The target was vitellogenin-1 (vit-1), a yolk protein precursor from Caenorhabditis elegans, and the sequence used may cover just one domain. The site was a patch of strands and neighbouring loops, and the binder was an antibody Fv.

Target: SVCKVQKNQIRTFDDVLYNTPLTTCYSLIAKDCSEEPTFAVLSKKTEKNSEEMIIKVIRGEQEIVAQLQNEEIRVKVDGKKILSEDYSAHQIERLGESDIVIELPEGEVRFDGYTIKTQLPSYSRKNQLCGLCGNNDDESTNEFYTSDNTETKDIEEFHRSYLLKNEECE

Starting Fv: VH: EVQLVQSGAEVKKPGSSVKVSCKASGGTFSSYAISWVRQAPGQGLEWMGVIIPIFGKANYAQKFQGRVTITADESTSTAYMELSSLRSEDTAVYYCARGPSYRTTFDYWGQGTLVTVSS VL: NFMLTQPHSVSESPGKTVTISCTRSSGSIADNYVQWYQQRPGSAPTTVIYEDYQRPSGVPDRFSGSIDSSSNSASLTISGLKTEDEADYYCQSYDSSRHYWVFGGGTKLTVL

The predicted pose of the binder on its target:
């Protein structure tokens, strides 16, 4: 299953397409919401009117932040900038000048500054995923569950429930 | 503006436990790392552990492993640190601190909570 | 596992420049970012330098950070010293092998 985020649109793991403008605040894209979480994927826009994003991937005890700077992907692992020659030591693969893959315990995240593709297997982790990418339960109807696990028909309420506001973002 | 407001001072007997709260306001809580740092009287800063609330799992300094529990409640934007089996050397000011990840800087600090352990 | 060693105290006159060192005992100082915190008596620490060289908003440009790989140390430099700079200063870095934060022992700055 693949969730795709780009251009203020999200196509969920369950193939539901909706428009939700990301902001300069981080939003939860996908998270392992089991009792022993193994990953989370978050994203924000670099600027209010930009289609360019920054991703944050939490993987075990590591935090990986990536963004496009000067047409080149810049990666930080636990706050330290790493060079492309060191990517493989951190389970990151460079596919092109501005295109990377970050391994997850049972999947991967692909990012090029403008598109986030989260790919997870279609087995055992269904119904334990949460975030804007949905729960991956093979159901395309009534799948908008807020962060407090409340079903909603309001896409903006759904999006707001995963929005991580602070004073430095809007 | 981001503020971290901690619970009030406590006086505890040896062998008991203390639970200190740290409520965040004016900013993002769930994706930021909340660390706990203590400072005994006249001493330096000592890191105890960290949680990123959205991930839900805490990491602890080995010195405190088994005695400290760090948790977070996203619905109230509050982190907690509980230290058990208190001894007199646990007398300290306990701080919470926020950072963009558990491996980077702290950008905001709570006001501190004095915990006094005496018989 | 490494330690960060700071001088216990430094002193200097108003208007002068002081440098506080932070030496890493094993591994390279350059492997992980260094932060510096200021703590006035009775107050919580505040960040004055992060990611080796960066100043948070509101911190004057007379505060600067540097890294010296040959001595395996970081430094906090404060120029144009003011009496309000009198405080304890702590360096901090991450220990990747043990997955925790290391603080230096702290330096008491006296402005005479």
């Amino acid at each position: 299953s693949v969730c795709k985020v780009q251009k203020n649109q999200i196509r969920t793991f369950d193939d539901v397409l909706y428009n939700t403008p990301l902001t300069t605040c981080y939003s939860l894209i996908a998270k392992d919401c089991s009792e022993e979480p193994t990953f989370a994927v978050l994203s924000k826009k670099t600027e209010k009117n930009s289609e360019e994003m920054i991703i944050k991937v939490i993987r075990g005890e590591q935090e990986i932040v990536a963004q496009l700077q000067n047409e080149e992907i810049r990666v930080k692992v636990d706050g330290k900038k790493i060079l492309s020659e060191d990517y493989s030591a951190h389970q990151i693969e460079r596919l092109g000048e501005s295109d990377i893959v970050i391994e997850l315990p049972e999947g991967e995240v692909r990012f090029d500054g403008y598109t986030i593709k989260t790919q997870l297997p279609s087995y055992s982790r269904k119904n334990q995923l949460c975030g804007l990418c949905g729960n991956n339960d093979d159901e395309s109807t009534n799948e908008f569950y807020t962060s407090d696990n409340t079903e909603t028909k309001d896409i903006e309420e759904f999006h707001r429930s995963y929005l991580l506001k602070n004073e430095e973002c809007e | 503006e981001v503020q971290l407001v901690q619970s009030g001072a406590e006086v505890k007997k040896p062998g008991s436990s203390v639970k200190v709260s740290c409520k965040a306001s004016g900013g993002t809580f769930s994706s930021y790392a909340i660390s706990w740092v203590r400072q005994a009287p006249g001493q330096g800063l000592e890191w105890m552990g960290v949680i990123i609330p959205i991930f839900g799992k805490a990491n602890y300094a080995q010195k405190f492993q088994g005695r400290v529990t760090i948790t977070a409640d996203e619905s109230t934007s509050t982190a907690y640190m509980e230290l058990s089996s208190l001894r007199s050397e646990d007398t300290a000011v306990y701080y919470c601190a926020r950072g963009p990840s558990y491996r980077t800087t702290f950008d905001y600090w709570g006001q501190g909570t004095l915990v006094t352990v005496s018989s | 596992n490494f330690m960060l060693t700071q001088p216990h105290s430094v002193s200097e006159s108003p208007g002068k420049t002081v440098t506080i060192s932070c030496t890493r005992s094993s591994g390279s100082i350059a492997d992980n970012y260094v932060q510096w915190y200021q703590q006035r008596p009775g107050s919580a620490p505040t960040t004055v330098i992060y990611e080796d060289y960066q100043r948070p908003s509101g911190v004057p440009d007379r505060f600067s950070g540097s890294i010296d790989s040959s001595s395996n140390s970081a430094s906090l430099t404060i120029s144009g010293l003011k009496t309000e700079d009198e405080a304890d200063y702590y360096c901090q870095s991450y220990d990747s092998s043990r997955h925790y934060w290391v603080f230096g022992g702290g330096t008491k700055l006296t402005v005479l």

Binder residues are marked HC (heavy chain) or LC (light chain), and unmarked residues belong to the target. Numbering is sequential along each chain. All structures and effects on binding came from computation, so treat them as plausible estimates, not measurements.

The first candidate combined HC G26N, HC N59D and LC Y33E and, according to the prediction, held the target just as poorly as the start. Neither could be placed reliably, leaving no contacts to interpret. The start remained the reference, meaning the best design so far and the basis for the next candidate.

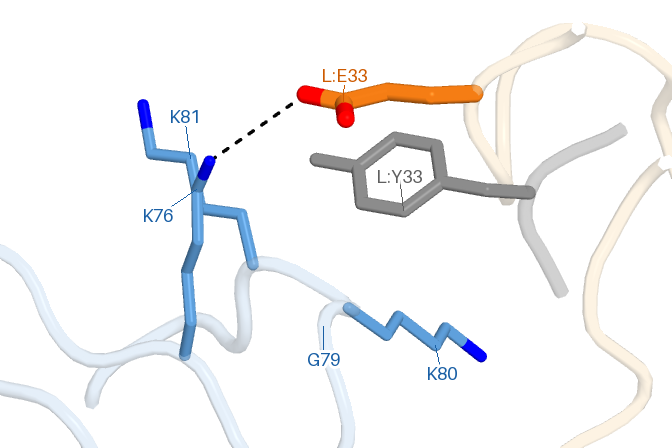
LC Y33E with target K76, G79, K80 and K81, showing the old side chain in gray, the new one in orange and target residues in blue. In every panel, a dashed line is a polar contact in that particular model; a bond that most other predictions lack is treated as absent in the text.

The candidate with LC D31S, LC N32D, LC Y53D and LC R98N gave a large predicted gain and became the reference. A definite pose emerged, with the LC S31 backbone hydrogen-bonding to K80 and LC D32 just grazing it. The other two positions made no lasting contact. The net shift toward negative charge may have suited the lysines around K80, but no single replacement could be credited.

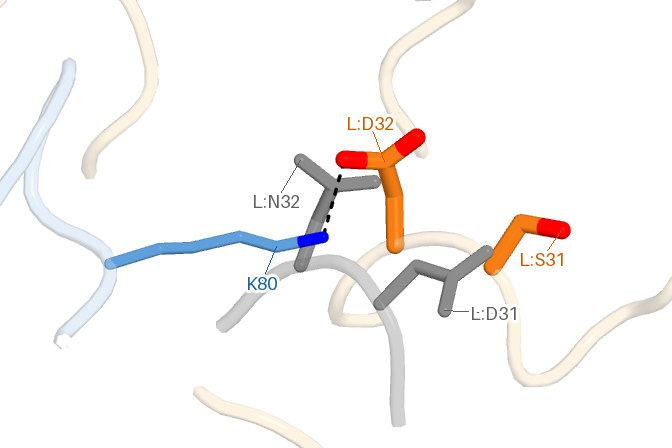
LC D31S and LC N32D with target K80.

HC N59K with HC S101K was modelled as a far weaker binder and was dropped. HC N59 had rested against E61 and HC S101 against D78, so lysines might have looked like natural partners. Instead, the pose became uncertain. Salt bridges need suitable geometry as well as opposite charges, which may have been the problem.

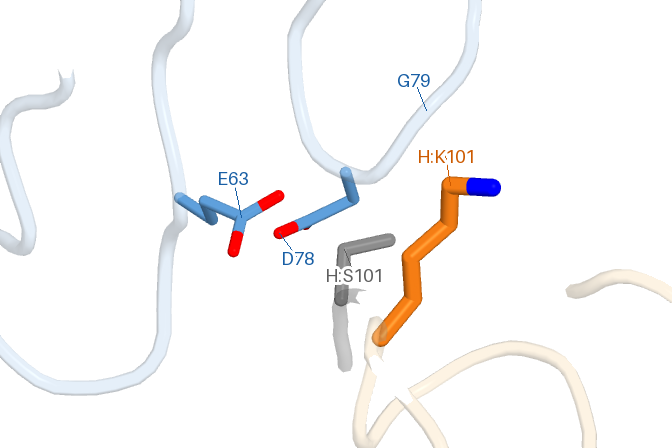
HC S101K with target E63, D78 and G79.

With HC A33V and HC I52R, binding was expected to be far better, and both were kept. HC R52 preserved the isoleucine's contact with I58 and added a hydrogen bond to the E61 backbone. Arginine can do both because its polar tip sits on a long aliphatic stem. HC position 33 had no steady contact either way. The pose also shifted, bringing the backbone of HC G26 and HC G27 into hydrogen bonds with the N166–E168 stretch, so the gain need not have been local.

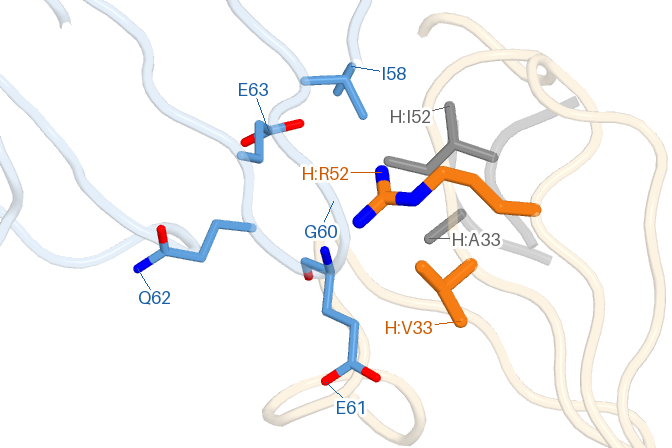
HC I52R and HC A33V with target I58, E61 and E63.

With HC G26Y, HC S31W, HC S101K, HC Y102H and LC H99N in place, the binder fell far below the reference in the prediction and was discarded. Every replaced residue had touched the target: HC G26 at E167, HC S31 at K56, HC S101 at D78, and HC Y102 and LC H99 at E61. No reliable pose survived, perhaps because so much of the interface changed at once.

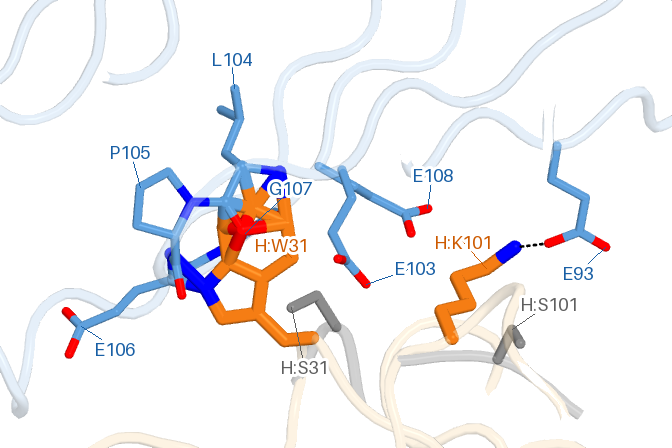
HC S31W and HC S101K, with the old binder laid onto the new pose, beside target E93 and E103–E108.

HC S31T, HC G99S, HC S101N, HC T105A and LC D53Y together improved the predicted hold and were carried forward. In CDR-H1, HC T31 kept serine's hydrogen bond to K56 and also packed against L42, K56 and I58, plausibly helped by its extra methyl group. HC N101 stayed against D78, while the other three had no consistent contacts. Elsewhere, LC E51 gained a salt bridge to K80 and HC R52 lost its bond to E61. The individual contributions could not be separated.

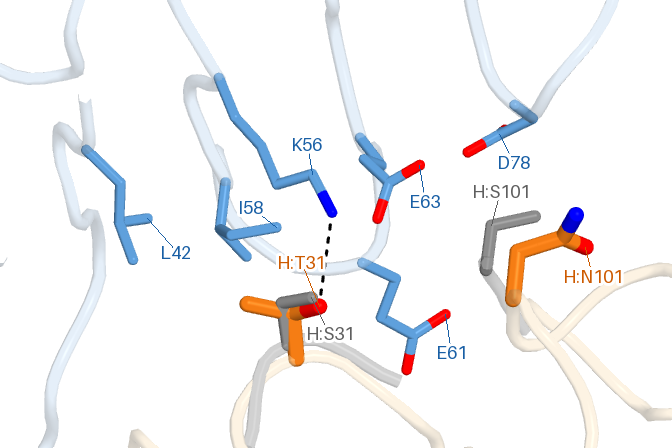
HC S31T and HC S101N with target L42, K56, I58 and D78.

HC T31I with HC K57R made little difference to computed binding, so the reference stood. HC I31 still touched K56 and I58 but lost L42 and had no hydroxyl to bond with K56. In CDR-H2, HC R57 reproduced lysine's salt bridge to E36, suggesting that either positive side chain could serve.

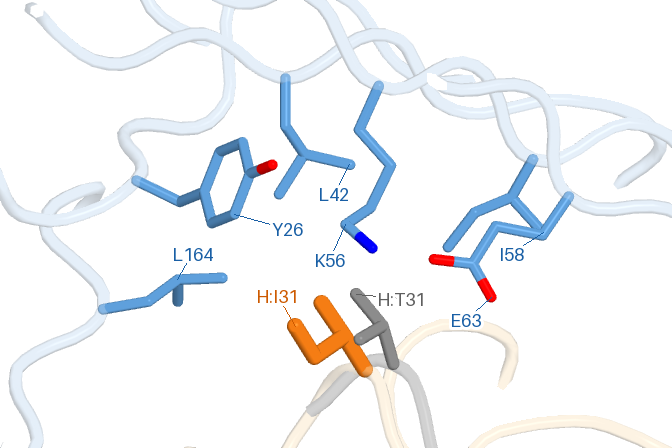
HC T31I with target L42, K56 and I58.

The candidate with LC S96R, LC N98L and LC Y100G was modelled as about equally strong and was not kept. None of these CDR-L3 positions engaged the target steadily before or after, which probably explained why such drastic replacements were tolerated.

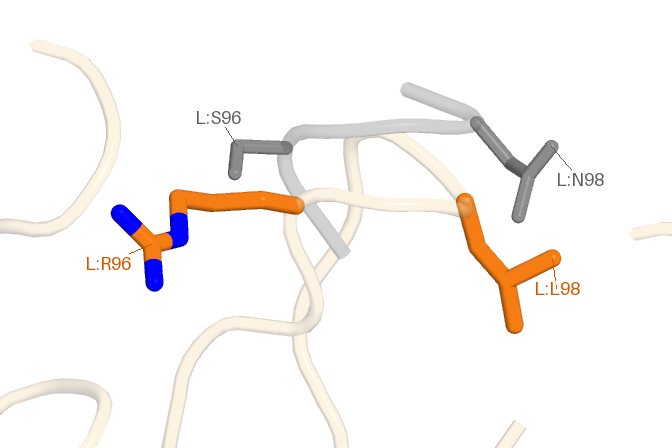
LC S96R and LC N98L, with no target residue close enough to draw.

For HC T28I alone, expected binding was comparable, and the reference stayed. The isoleucine in CDR-H1 kept the contact with L164 and also reached Y26. Meanwhile, HC T31 lost its L42 contact and K56 hydrogen bond, and HC G26 lost its bond to E167, so gains and losses may have cancelled.

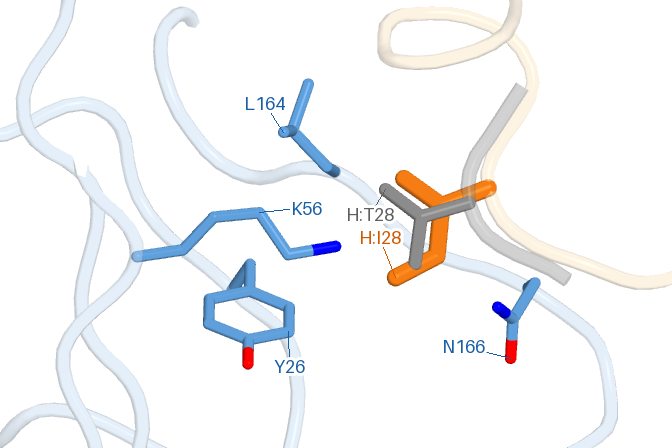
HC T28I with target Y26, K56, L164 and N166.

With HC T31I and LC Y53N in place, the binder roughly matched the reference in the prediction, and neither was adopted. Again HC I31 lay against K56 and I58 without the hydrogen bond, which therefore looked dispensable. LC position 53, in CDR-L2, made no stable contact with either side chain.

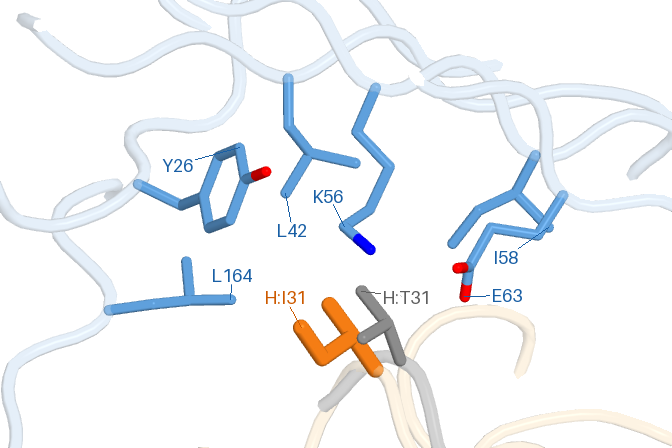
HC T31I with target Y26, L42, K56, I58 and L164.

HC N101Y with LC Y94S was predicted to hold the target better and became the reference. In CDR-H3, asparagine had only leaned on D78. HC Y101 spread across E63, D78 and G79, hydrogen-bonding to E63 and the G79 backbone. A broad ring with a polar tip seemed well suited to this acidic patch. LC S94 gave up tyrosine's contacts with E61, but E61 gained a salt bridge from HC R103 and a bond to its backbone from HC R52.

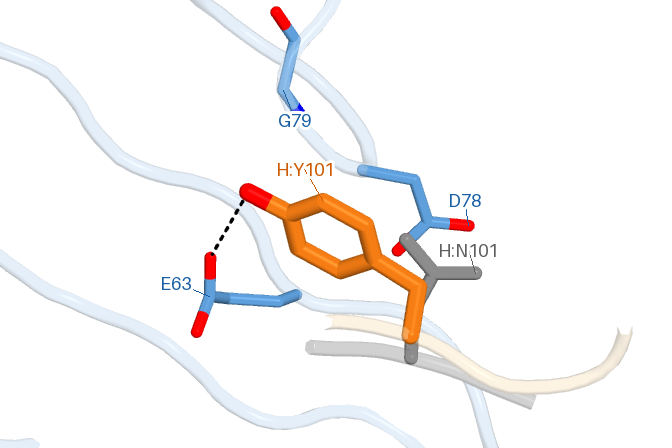
HC N101Y with target E63, D78 and G79.

HC P100R, HC Y101N and LC S94Y brought a large loss in computed binding and were rejected. HC R100 formed a salt bridge to E63 where proline had made no steady contact, HC N101 bonded to D78 and the E61 backbone, and LC Y94 bonded to E61 again. These apparently did not make up for losing the ring of HC Y101 and the HC R103 salt bridge. Removing proline may also have loosened the loop.

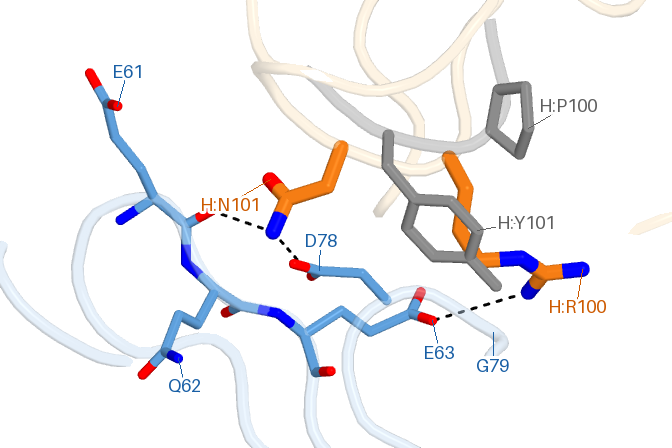
HC Y101N and HC P100R with target E61, Q62, E63, D78 and G79.

HC P100E with HC Y101N was modelled as a much weaker binder and was set aside. HC E100 put a negative charge near E63, a likely repulsion, while HC N101 reached D78 and the E61 backbone but not E63 or G79. Both charges at HC position 100 had now fared badly, which pointed to the shared loss of proline, tyrosine or both.

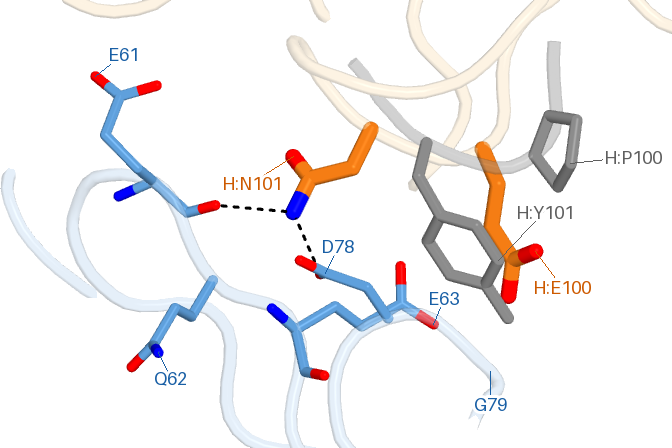
HC Y101N and HC P100E with target E61, E63, D78 and G79.

With HC Y101N alone, binding was expected to be far poorer, so the tyrosine stayed. Without its contacts to E63, D78 and G79, there was no dependable pose. This isolated the importance of HC Y101 in this background, although asparagine had supported a pose earlier, alongside LC Y94.

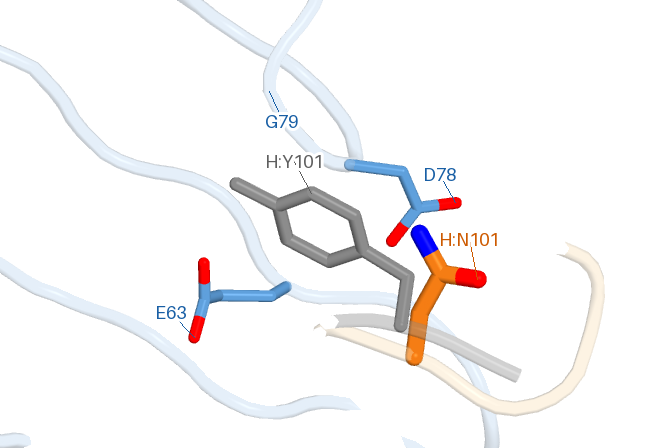
HC Y101N with target E63, D78 and G79.

With HC T28Y and HC Y101N in place, the binder greatly underperformed the reference in the prediction and was dropped. HC Y28 extended threonine's L164 contact to Y26 and N166, hydrogen-bonding to N166 and the Y26 backbone. HC N101, however, merely touched D78. Any benefit in CDR-H1 was presumably outweighed by the loss in CDR-H3.

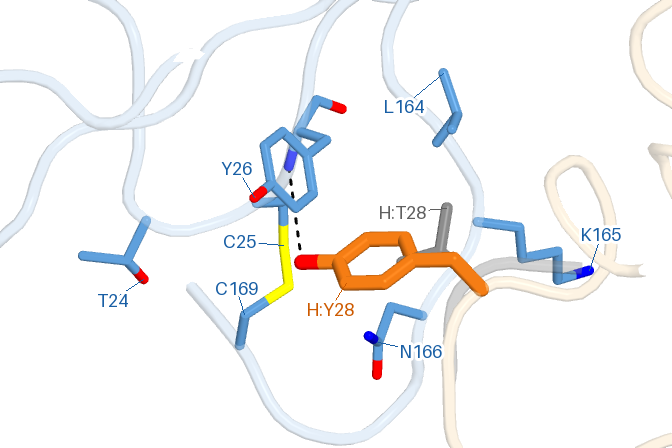
HC T28Y with target Y26, L164, N166 and C169.

HC T28Y with HC T31L improved the predicted hold, and both were kept. HC Y28 lay against Y26, L164, N166 and C169 and bonded to the Y26 backbone. HC L31 retained threonine's contacts with L42 and K56 and added L164. Broader packing on this fairly hydrophobic patch seemed to outweigh the hydrogen bonds lost by HC G26, HC G27 and HC R52, though neither replacement was tested alone.

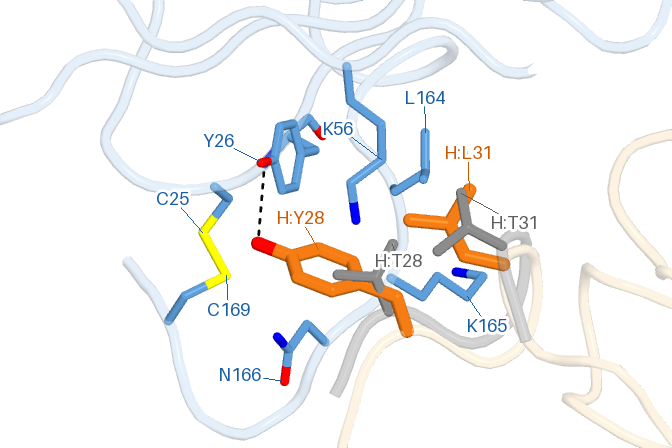
HC T28Y and HC T31L with target Y26, K56, L164, N166 and C169.

That candidate was the best overall, with a confidently modelled interface and far better predicted binding than the start. It carried T28Y, S31L, A33V, I52R, G99S, S101Y and T105A on the HC, and D31S, N32D, Y94S and R98N on the LC.

Final Fv: VH: EVQLVQSGAEVKKPGSSVKVSCKASGGYFSLYVISWVRQAPGQGLEWMGVIRPIFGKANYAQKFQGRVTITADESTSTAYMELSSLRSEDTAVYYCARSPYYRTAFDYWGQGTLVTVSS VL: NFMLTQPHSVSESPGKTVTISCTRSSGSIASDYVQWYQQRPGSAPTTVIYEDYQRPSGVPDRFSGSIDSSSNSASLTISGLKTEDEADYYCQSSDSSNHYWVFGGGTKLTVL

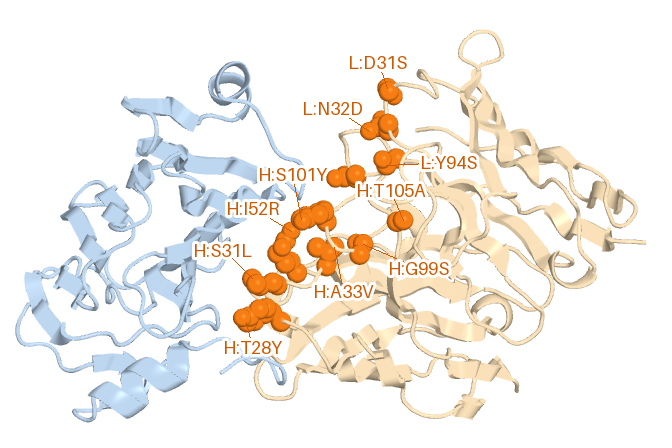
The whole final complex, with the target in pale blue, the binder in pale orange and side chains that differ from the start as orange spheres.

For this target, the predictions favored an interface carried mainly by the HC. The best-supported choice was tyrosine at HC 101, covering E63, D78 and G79. Tyrosine at HC 28 paired with leucine at HC 31 suited the Y26, L42 and L164 patch. In CDR-H2, the favored design had the stem of HC R52 on I58 and a positive residue at HC 57 facing E36. Hydrophobic HC I54 lay against K31 and L42, and HC F55 against P37–F39, I58 and G60, though neither was varied. Polar partners completed the interface: HC R103 and LC Y100 for E61, and LC E51 for K80.

The predictions disfavored trading HC Y101 for asparagine, as well as every combination with lysine at HC 101 or a charge in place of HC P100, although those charges were never tested alone. Around the acidic patch at E63 and D78, they favored aromatic packing with hydrogen bonds over simply adding positive charge.